Editing a nanobody against MerD

The target is the HTH-type transcriptional regulator MerD from Acinetobacter calcoaceticus: MSAYTVSRLALDAGVSVHIVRDYLLRGLLRPVACTTGGYGLFDDTALQRLRFVRAAFEAGIGLDALARLCRALDAADGDGASAQLAVLRQLVERRREALASLEMQLAAMPTEPAQHAESLP

The starting nanobody, numbered sequentially along its chain: EVQLVESGGGLVKPGGSLRLSCAASGFISSIIAMAWFRQAPGKEREFVSAIDLFGAINYADSVKGRFTISRDNAKNSLYLQMNSLRAEDTAVYYCAASKSLRISEGLGRVDVWGQGTLVTVSS

A model of the two together, with the target as the first chain:
Amino acid sequence: MSAYTVSRLALDAGVSVHIVRDYLLRGLLRPVACTTGGYGLFDDTALQRLRFVRAAFEAGIGLDALARLCRALDAADGDGASAQLAVLRQLVERRREALASLEMQLAAMPTEPAQHAESLP
Amino acid sequence: EVQLVESGGGLVKPGGSLRLSCAASGFISSIIAMAWFRQAPGKEREFVSAIDLFGAINYADSVKGRFTISRDNAKNSLYLQMNSLRAEDTAVYYCAASKSLRISEGLGRVDVWGQGTLVTVSS
């Protein structure tokens, strides 16, 4: 079987069915086919795409940026997809730099108790 | 523009193995999927295997379990490991690239072709 239902897609990606449905509404996923009964069918590309989008979201990347990439891919716009990947790389780098800066600030904070009055008087 | 150069073809006995390589150069940032196709004498070019931007892999039924596609993004290279080769695998093998995720749906999705490399499986 080379096709996934919504339920199987959610299970294999480790997310809720609610997440899959939300991502479909947002254009972050697209079925490869629909049955006459209205069921969406998905392929391995959809599974890998869902895993990618989920990883990016959990890393703090906004769904709007991811949707722009997904729209370019769905339109077979390789140049547009390349441009959106460059945007995503910049967003990831900014997040890495922000976390590195926060780490430096935390490292500079006191880690030992301040001397208190009872130990000096 | 993108250029594709295949290598690794040759003569091999039935049951043997061969590894094809495809080096991509030029403006490769717009390529979304890469694939192998093959064309036997007197036949139409047919899909063998593809890998897309997300790492999703597809194989033609006739090669499943025997062939393995892989990609090295640092070297901009695509590979095809062919095991348990049969006489019917004799063909010119083409590297292909597409701006579409769905390159495996047909020849019309291919934007760039390589020149091909000949694989002959014979006793």

Every structure here is a prediction, and every effect on binding is computed from it rather than measured.

Mutant 1 changes L to F at position 53, R to P at position 102 and G to L at position 108. The predicted effect is much weaker binding. In the starting binder, L53 rests on target L73 and L85, R102 lies against target V32 and pairs with D43, and G108 has no stable partner. The mutant cannot be placed reliably. Proline removes a charge and constrains CDR3, but no edit can be blamed alone.

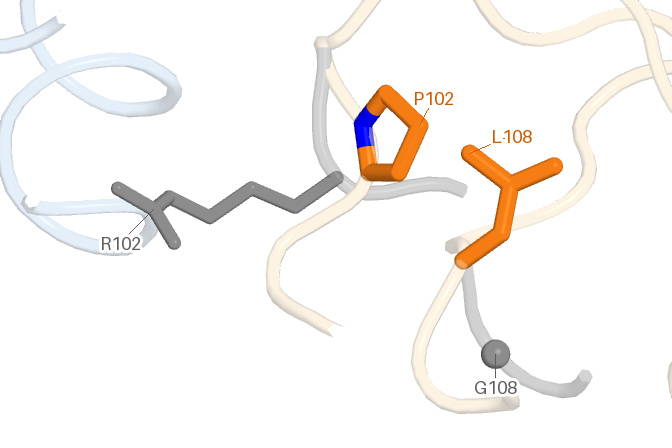
R to P at position 102 and G to L at position 108, old binder overlaid on the new pose, with old side chains gray, new ones orange and target residues blue, though none is near enough here. In every panel, a dashed line is a polar contact in that particular model; the text follows the consensus of the predictions, so the two can differ.

Mutant 2 changes L to V at position 53, I to R at position 57 and K to V at position 99. Relative to the start, it sharply reduces predicted binding. Binder I57 and K99 only graze the target beforehand, while valine shortens the side chain that reaches target L73 and L85. With no dependable complex, the cause stays open.

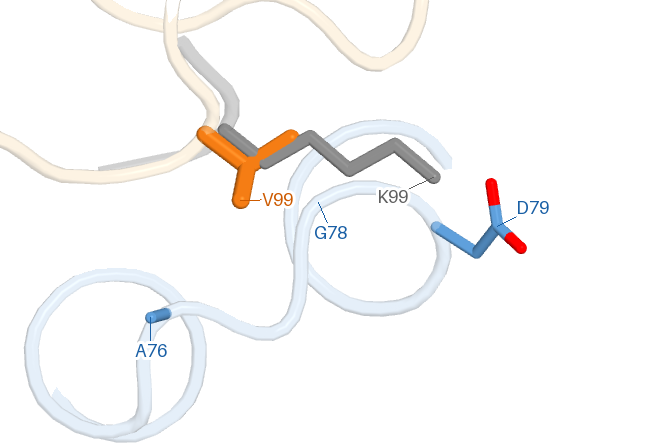
K to V at position 99, with target A76, G78 and D79.

Mutant 3 changes F to L at position 54, S to W at position 100 and R to V at position 102. With these in place, predicted binding falls steeply. Binder F54 originally sits among target Q48, R49, F52 and L73, and S100 brushes target A76. The new pose is uncertain, but leucine may cover this helical patch less fully than a ring, and valine cannot form the salt bridge to target D43.

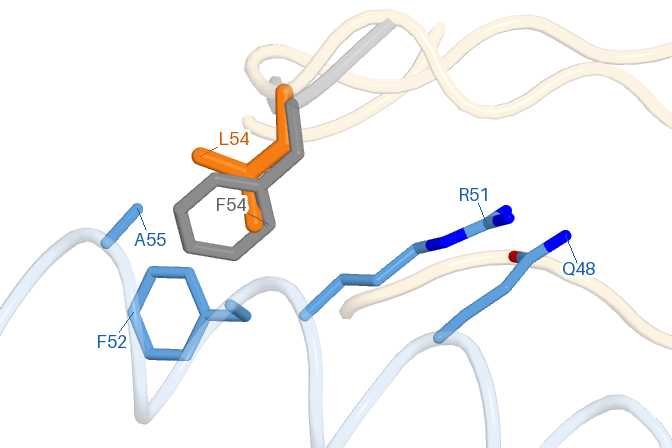
F to L at position 54, old binder overlaid on the new pose, with target Q48, R51, F52 and A55.

Mutant 4 changes I to L at position 32, F to H at position 54 and L to H at position 101. Think of it as a large downgrade to predicted binding. Binder I32 and F54 start out sharing target L73, while L101 leans on target T45. Two polar histidines in place of nonpolar side chains may be why no convincing pose emerges.

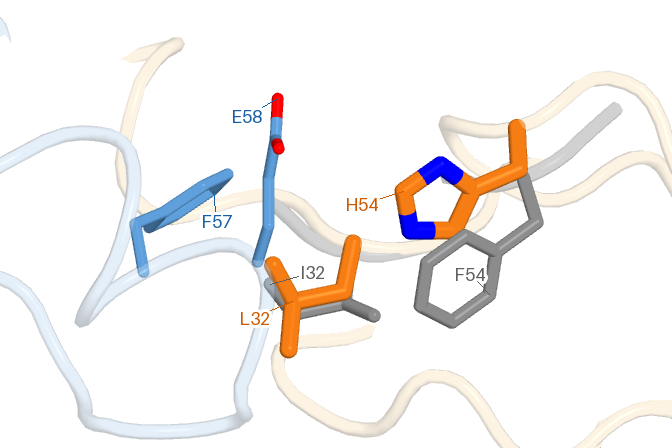
F to H at position 54 and I to L at position 32, old binder overlaid on the new pose, with target F57 and E58.

Mutant 5 changes F to Y at position 54, K to H at position 99 and R to I at position 102. Binding is expected to get far weaker. Tyrosine brings a hydroxyl to the ring that meets target F52 and L73, and the other edits strip positive charge from a loop facing acidic target residues. Either could matter, but the placement is too doubtful to tell.

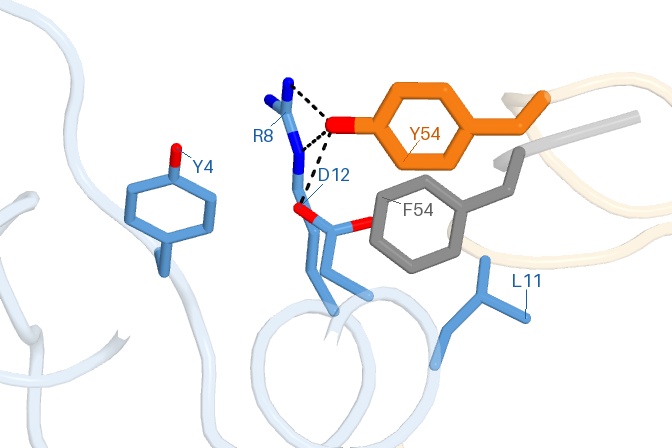
F to Y at position 54, old binder overlaid on the new pose, with target Y4, R8, L11 and D12.

Mutant 6 changes I to K at position 57 and S to R at position 100. It does essentially nothing to predicted binding. Like their predecessors, the new side chains only skim target D44 and A76. Binder R102 lets go of target V32 and D43, while binder D52, N58 and S104 settle against target T45, M1 and D43, respectively. These shifts may cancel, and the start remains the best design so far.

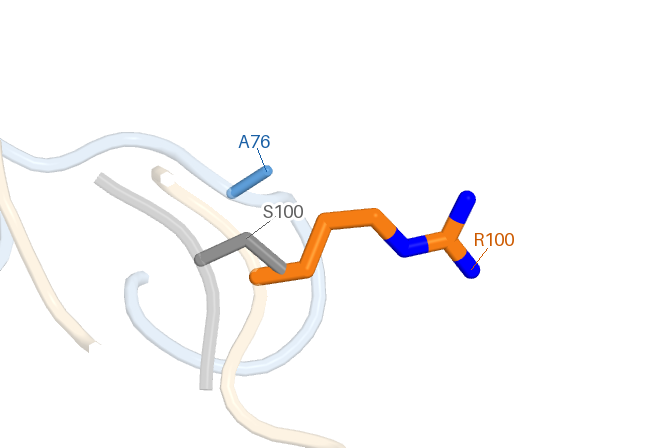
S to R at position 100, with target A76.

Mutant 7 changes S to N at position 29, F to H at position 54 and R to Q at position 102. With these edits, modelled binding drops a long way. Binder S29 originally hydrogen-bonds to target S82 through backbone, which a side-chain swap might spare. The more polar ring and the lost charge seem likelier causes, though there is no trustworthy pose to check.

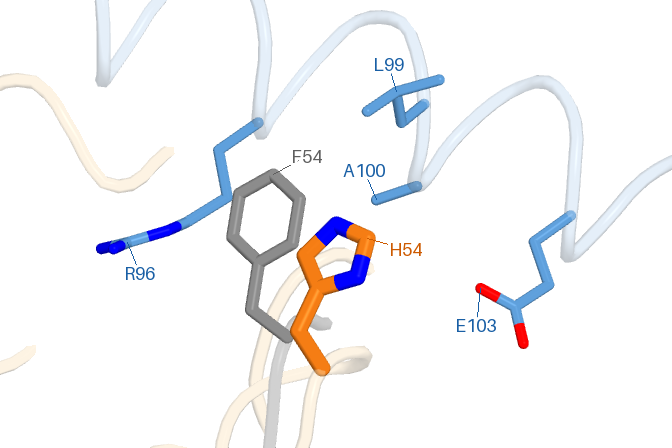
F to H at position 54, old binder overlaid on the new pose, with target R96, L99, A100 and E103.

Mutant 8 changes I to T at position 28, I to L at position 32 and R to Y at position 102. It amounts to a severe predicted downgrade. Binder I28 has no lasting contact to lose, I32 fits against target L73 and G78, and tyrosine cannot replace the ion pair with target D43. Again the nanobody finds no clear seat.

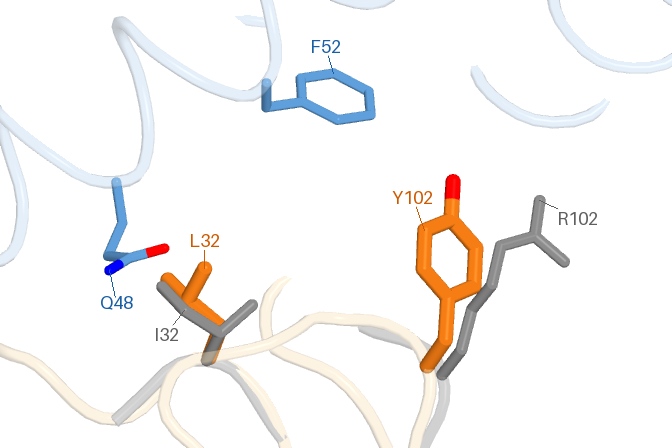
R to Y at position 102 and I to L at position 32, old binder overlaid on the new pose, with target Q48 and F52.

Mutant 9 changes L to I at position 53 and S to Y at position 104. The expected effect is stronger binding. Binder I53 keeps target L73 but gives up L85. Y104 hydrogen-bonds to target D43, where serine has no steady contact, and binder K99 gains a salt bridge to target D79. Tyrosine's longer reach plausibly helps, although it is not tested alone. Both edits carry forward.

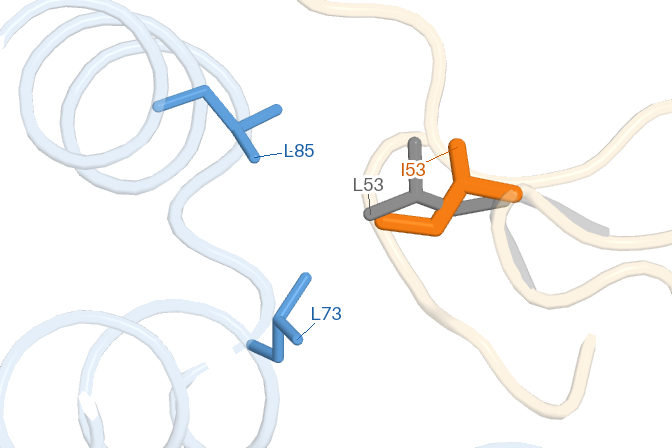
L to I at position 53, with target L73 and L85.

Mutant 10 changes F to G at position 27, I to N at position 57 and N to H at position 58. Relative to mutant 9, it improves predicted binding. Glycine gives up a faint touch on target D79, and binder position 57 keeps its backbone hydrogen bond to target D44. Where N58 hardly reaches target T45, H58 hydrogen-bonds to it and lays its ring against D43. That may outweigh the loss of binder R102's salt bridge. This becomes the best design so far.

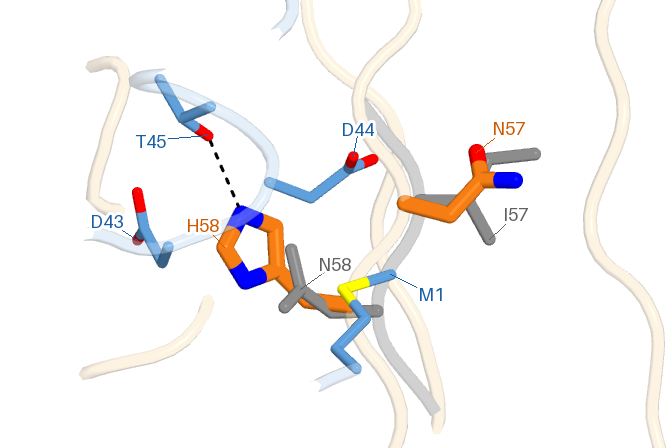
N to H at position 58 and I to N at position 57, with target M1, D43, D44 and T45.

Mutant 11 changes S to H at position 30, H to N at position 58 and K to H at position 99. With these in place, computed binding falls. Binder H30 adds hydrogen bonds to target D79 and the G78 backbone, and H99 still meets target G78. However, N58 loses histidine's hold on target D43 and T45, and binder N57 and L101 lose their contacts with target D44 and L73. The losses apparently dominate, and mutant 10 stays.

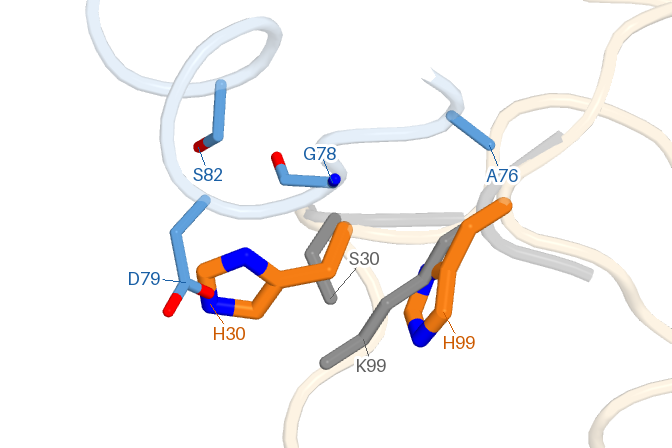
S to H at position 30 and K to H at position 99, with target A76, G78, D79 and S82.

Mutant 12 changes G to N at position 55, N to K at position 57 and H to E at position 58. Consider it a slight upgrade to predicted binding. Binder position 55 still just grazes target Q48, and K57 retains the backbone bond to target D44. E58 trades target D43 and T45 for hydrogen bonds to the backbone of M1 and S2, where a carboxylate may suit the amino terminus. Binder R102 gains contacts with target R30, V32 and D43, while K99 leaves target G78. All three edits carry forward.

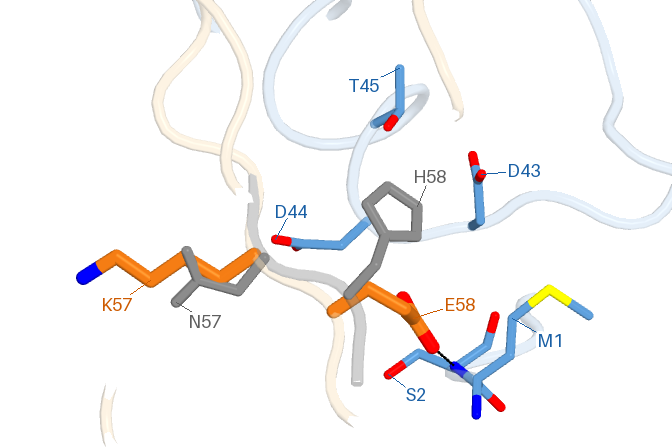
H to E at position 58 and N to K at position 57, with target M1, S2, D43, D44 and T45.

Mutant 13 changes I to L at position 32, K to N at position 57 and E to H at position 58. Binding is predicted to get weaker. Binder L32 keeps target G78 and reaches A81 but loses L73, and binder I53 leaves that leucine too. H58 regains its hydrogen bond to target T45 as binder D52 loses its own, while N57 keeps the backbone bond. Poorer cover of target L73 may contribute. Mutant 12 remains the best design so far.

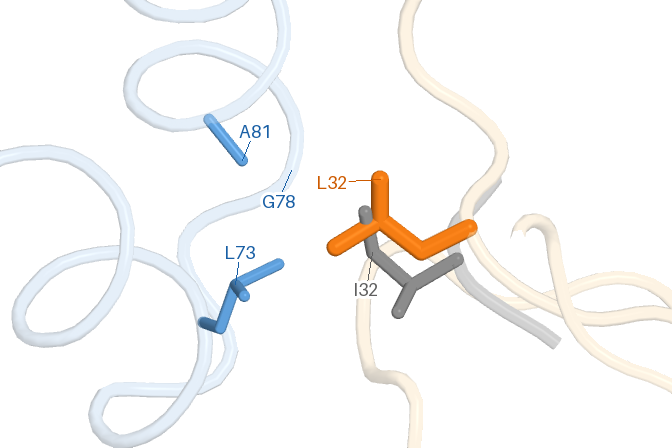
I to L at position 32, with target L73, G78 and A81.

Mutant 14 changes I to L at position 32, E to H at position 58 and E to L at position 105. Relative to mutant 12, it improves modelled binding. Here binder L32 spans target L73, G78 and A81, although I53 again loses target L73. H58 engages target D43 and T45, and binder K99 returns to target G78. Since mutant 13 shares two of these edits, the difference lies in keeping K57, adding L105, or both. E105 scarcely meets target V32 and L105 has no steady partner, so direct contacts do not explain it. A more positive binder may suit this acidic site. The edits are kept.

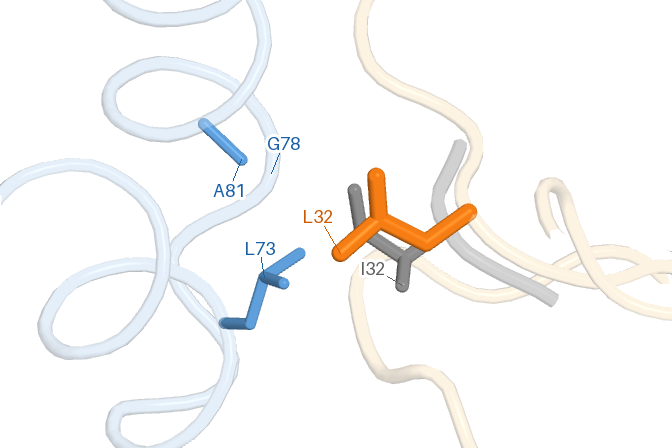
I to L at position 32, with target L73, G78 and A81.

Mutant 14 is the best design overall, with a confidently modelled interface and far better predicted binding than the start. It carries G27, L32, I53, N55, K57, H58, Y104 and L105: EVQLVESGGGLVKPGGSLRLSCAASGGISSILAMAWFRQAPGKEREFVSAIDIFNAKHYADSVKGRFTISRDNAKNSLYLQMNSLRAEDTAVYYCAASKSLRIYLGLGRVDVWGQGTLVTVSS

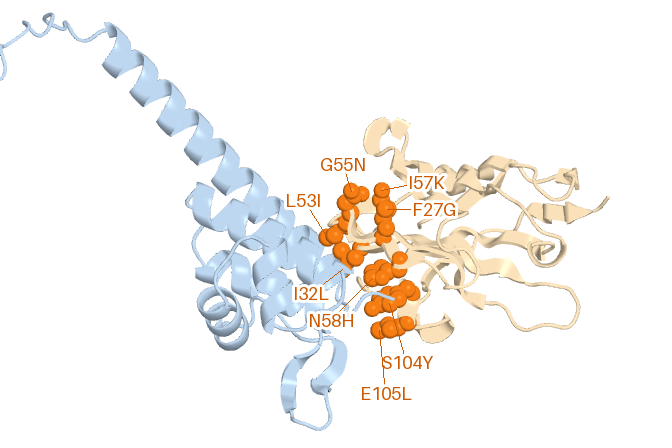
The whole final complex, target pale blue and binder pale orange, with side chains that differ from the start as orange spheres.

The predictions favor a binder that surrounds target L73 with nonpolar side chains: phenylalanine at position 54, which also covers target Q48, R49 and F52, and aliphatic residues at 32 and 101. Small binder residues sit close on either side, S29 and S30 by target G78, D79 and S82, and A56 by target D44, T45 and Q48. The polar part of the site is met by positive charges and hydrogen-bonding groups, with binder K99 on target D79, R102 and Y104 on target D43, and D52 and H58 on target T45. Glutamate also serves at 58, through different contacts.

The predictions argue against replacing binder F54, K99 or R102. Every mutant that does so fares worse, though always alongside other edits, and R102's salt bridge can lapse without a net penalty. They also disfavor adding hydrogen bonds in one place at the cost of the hold on target D43, D44, T45 and L73.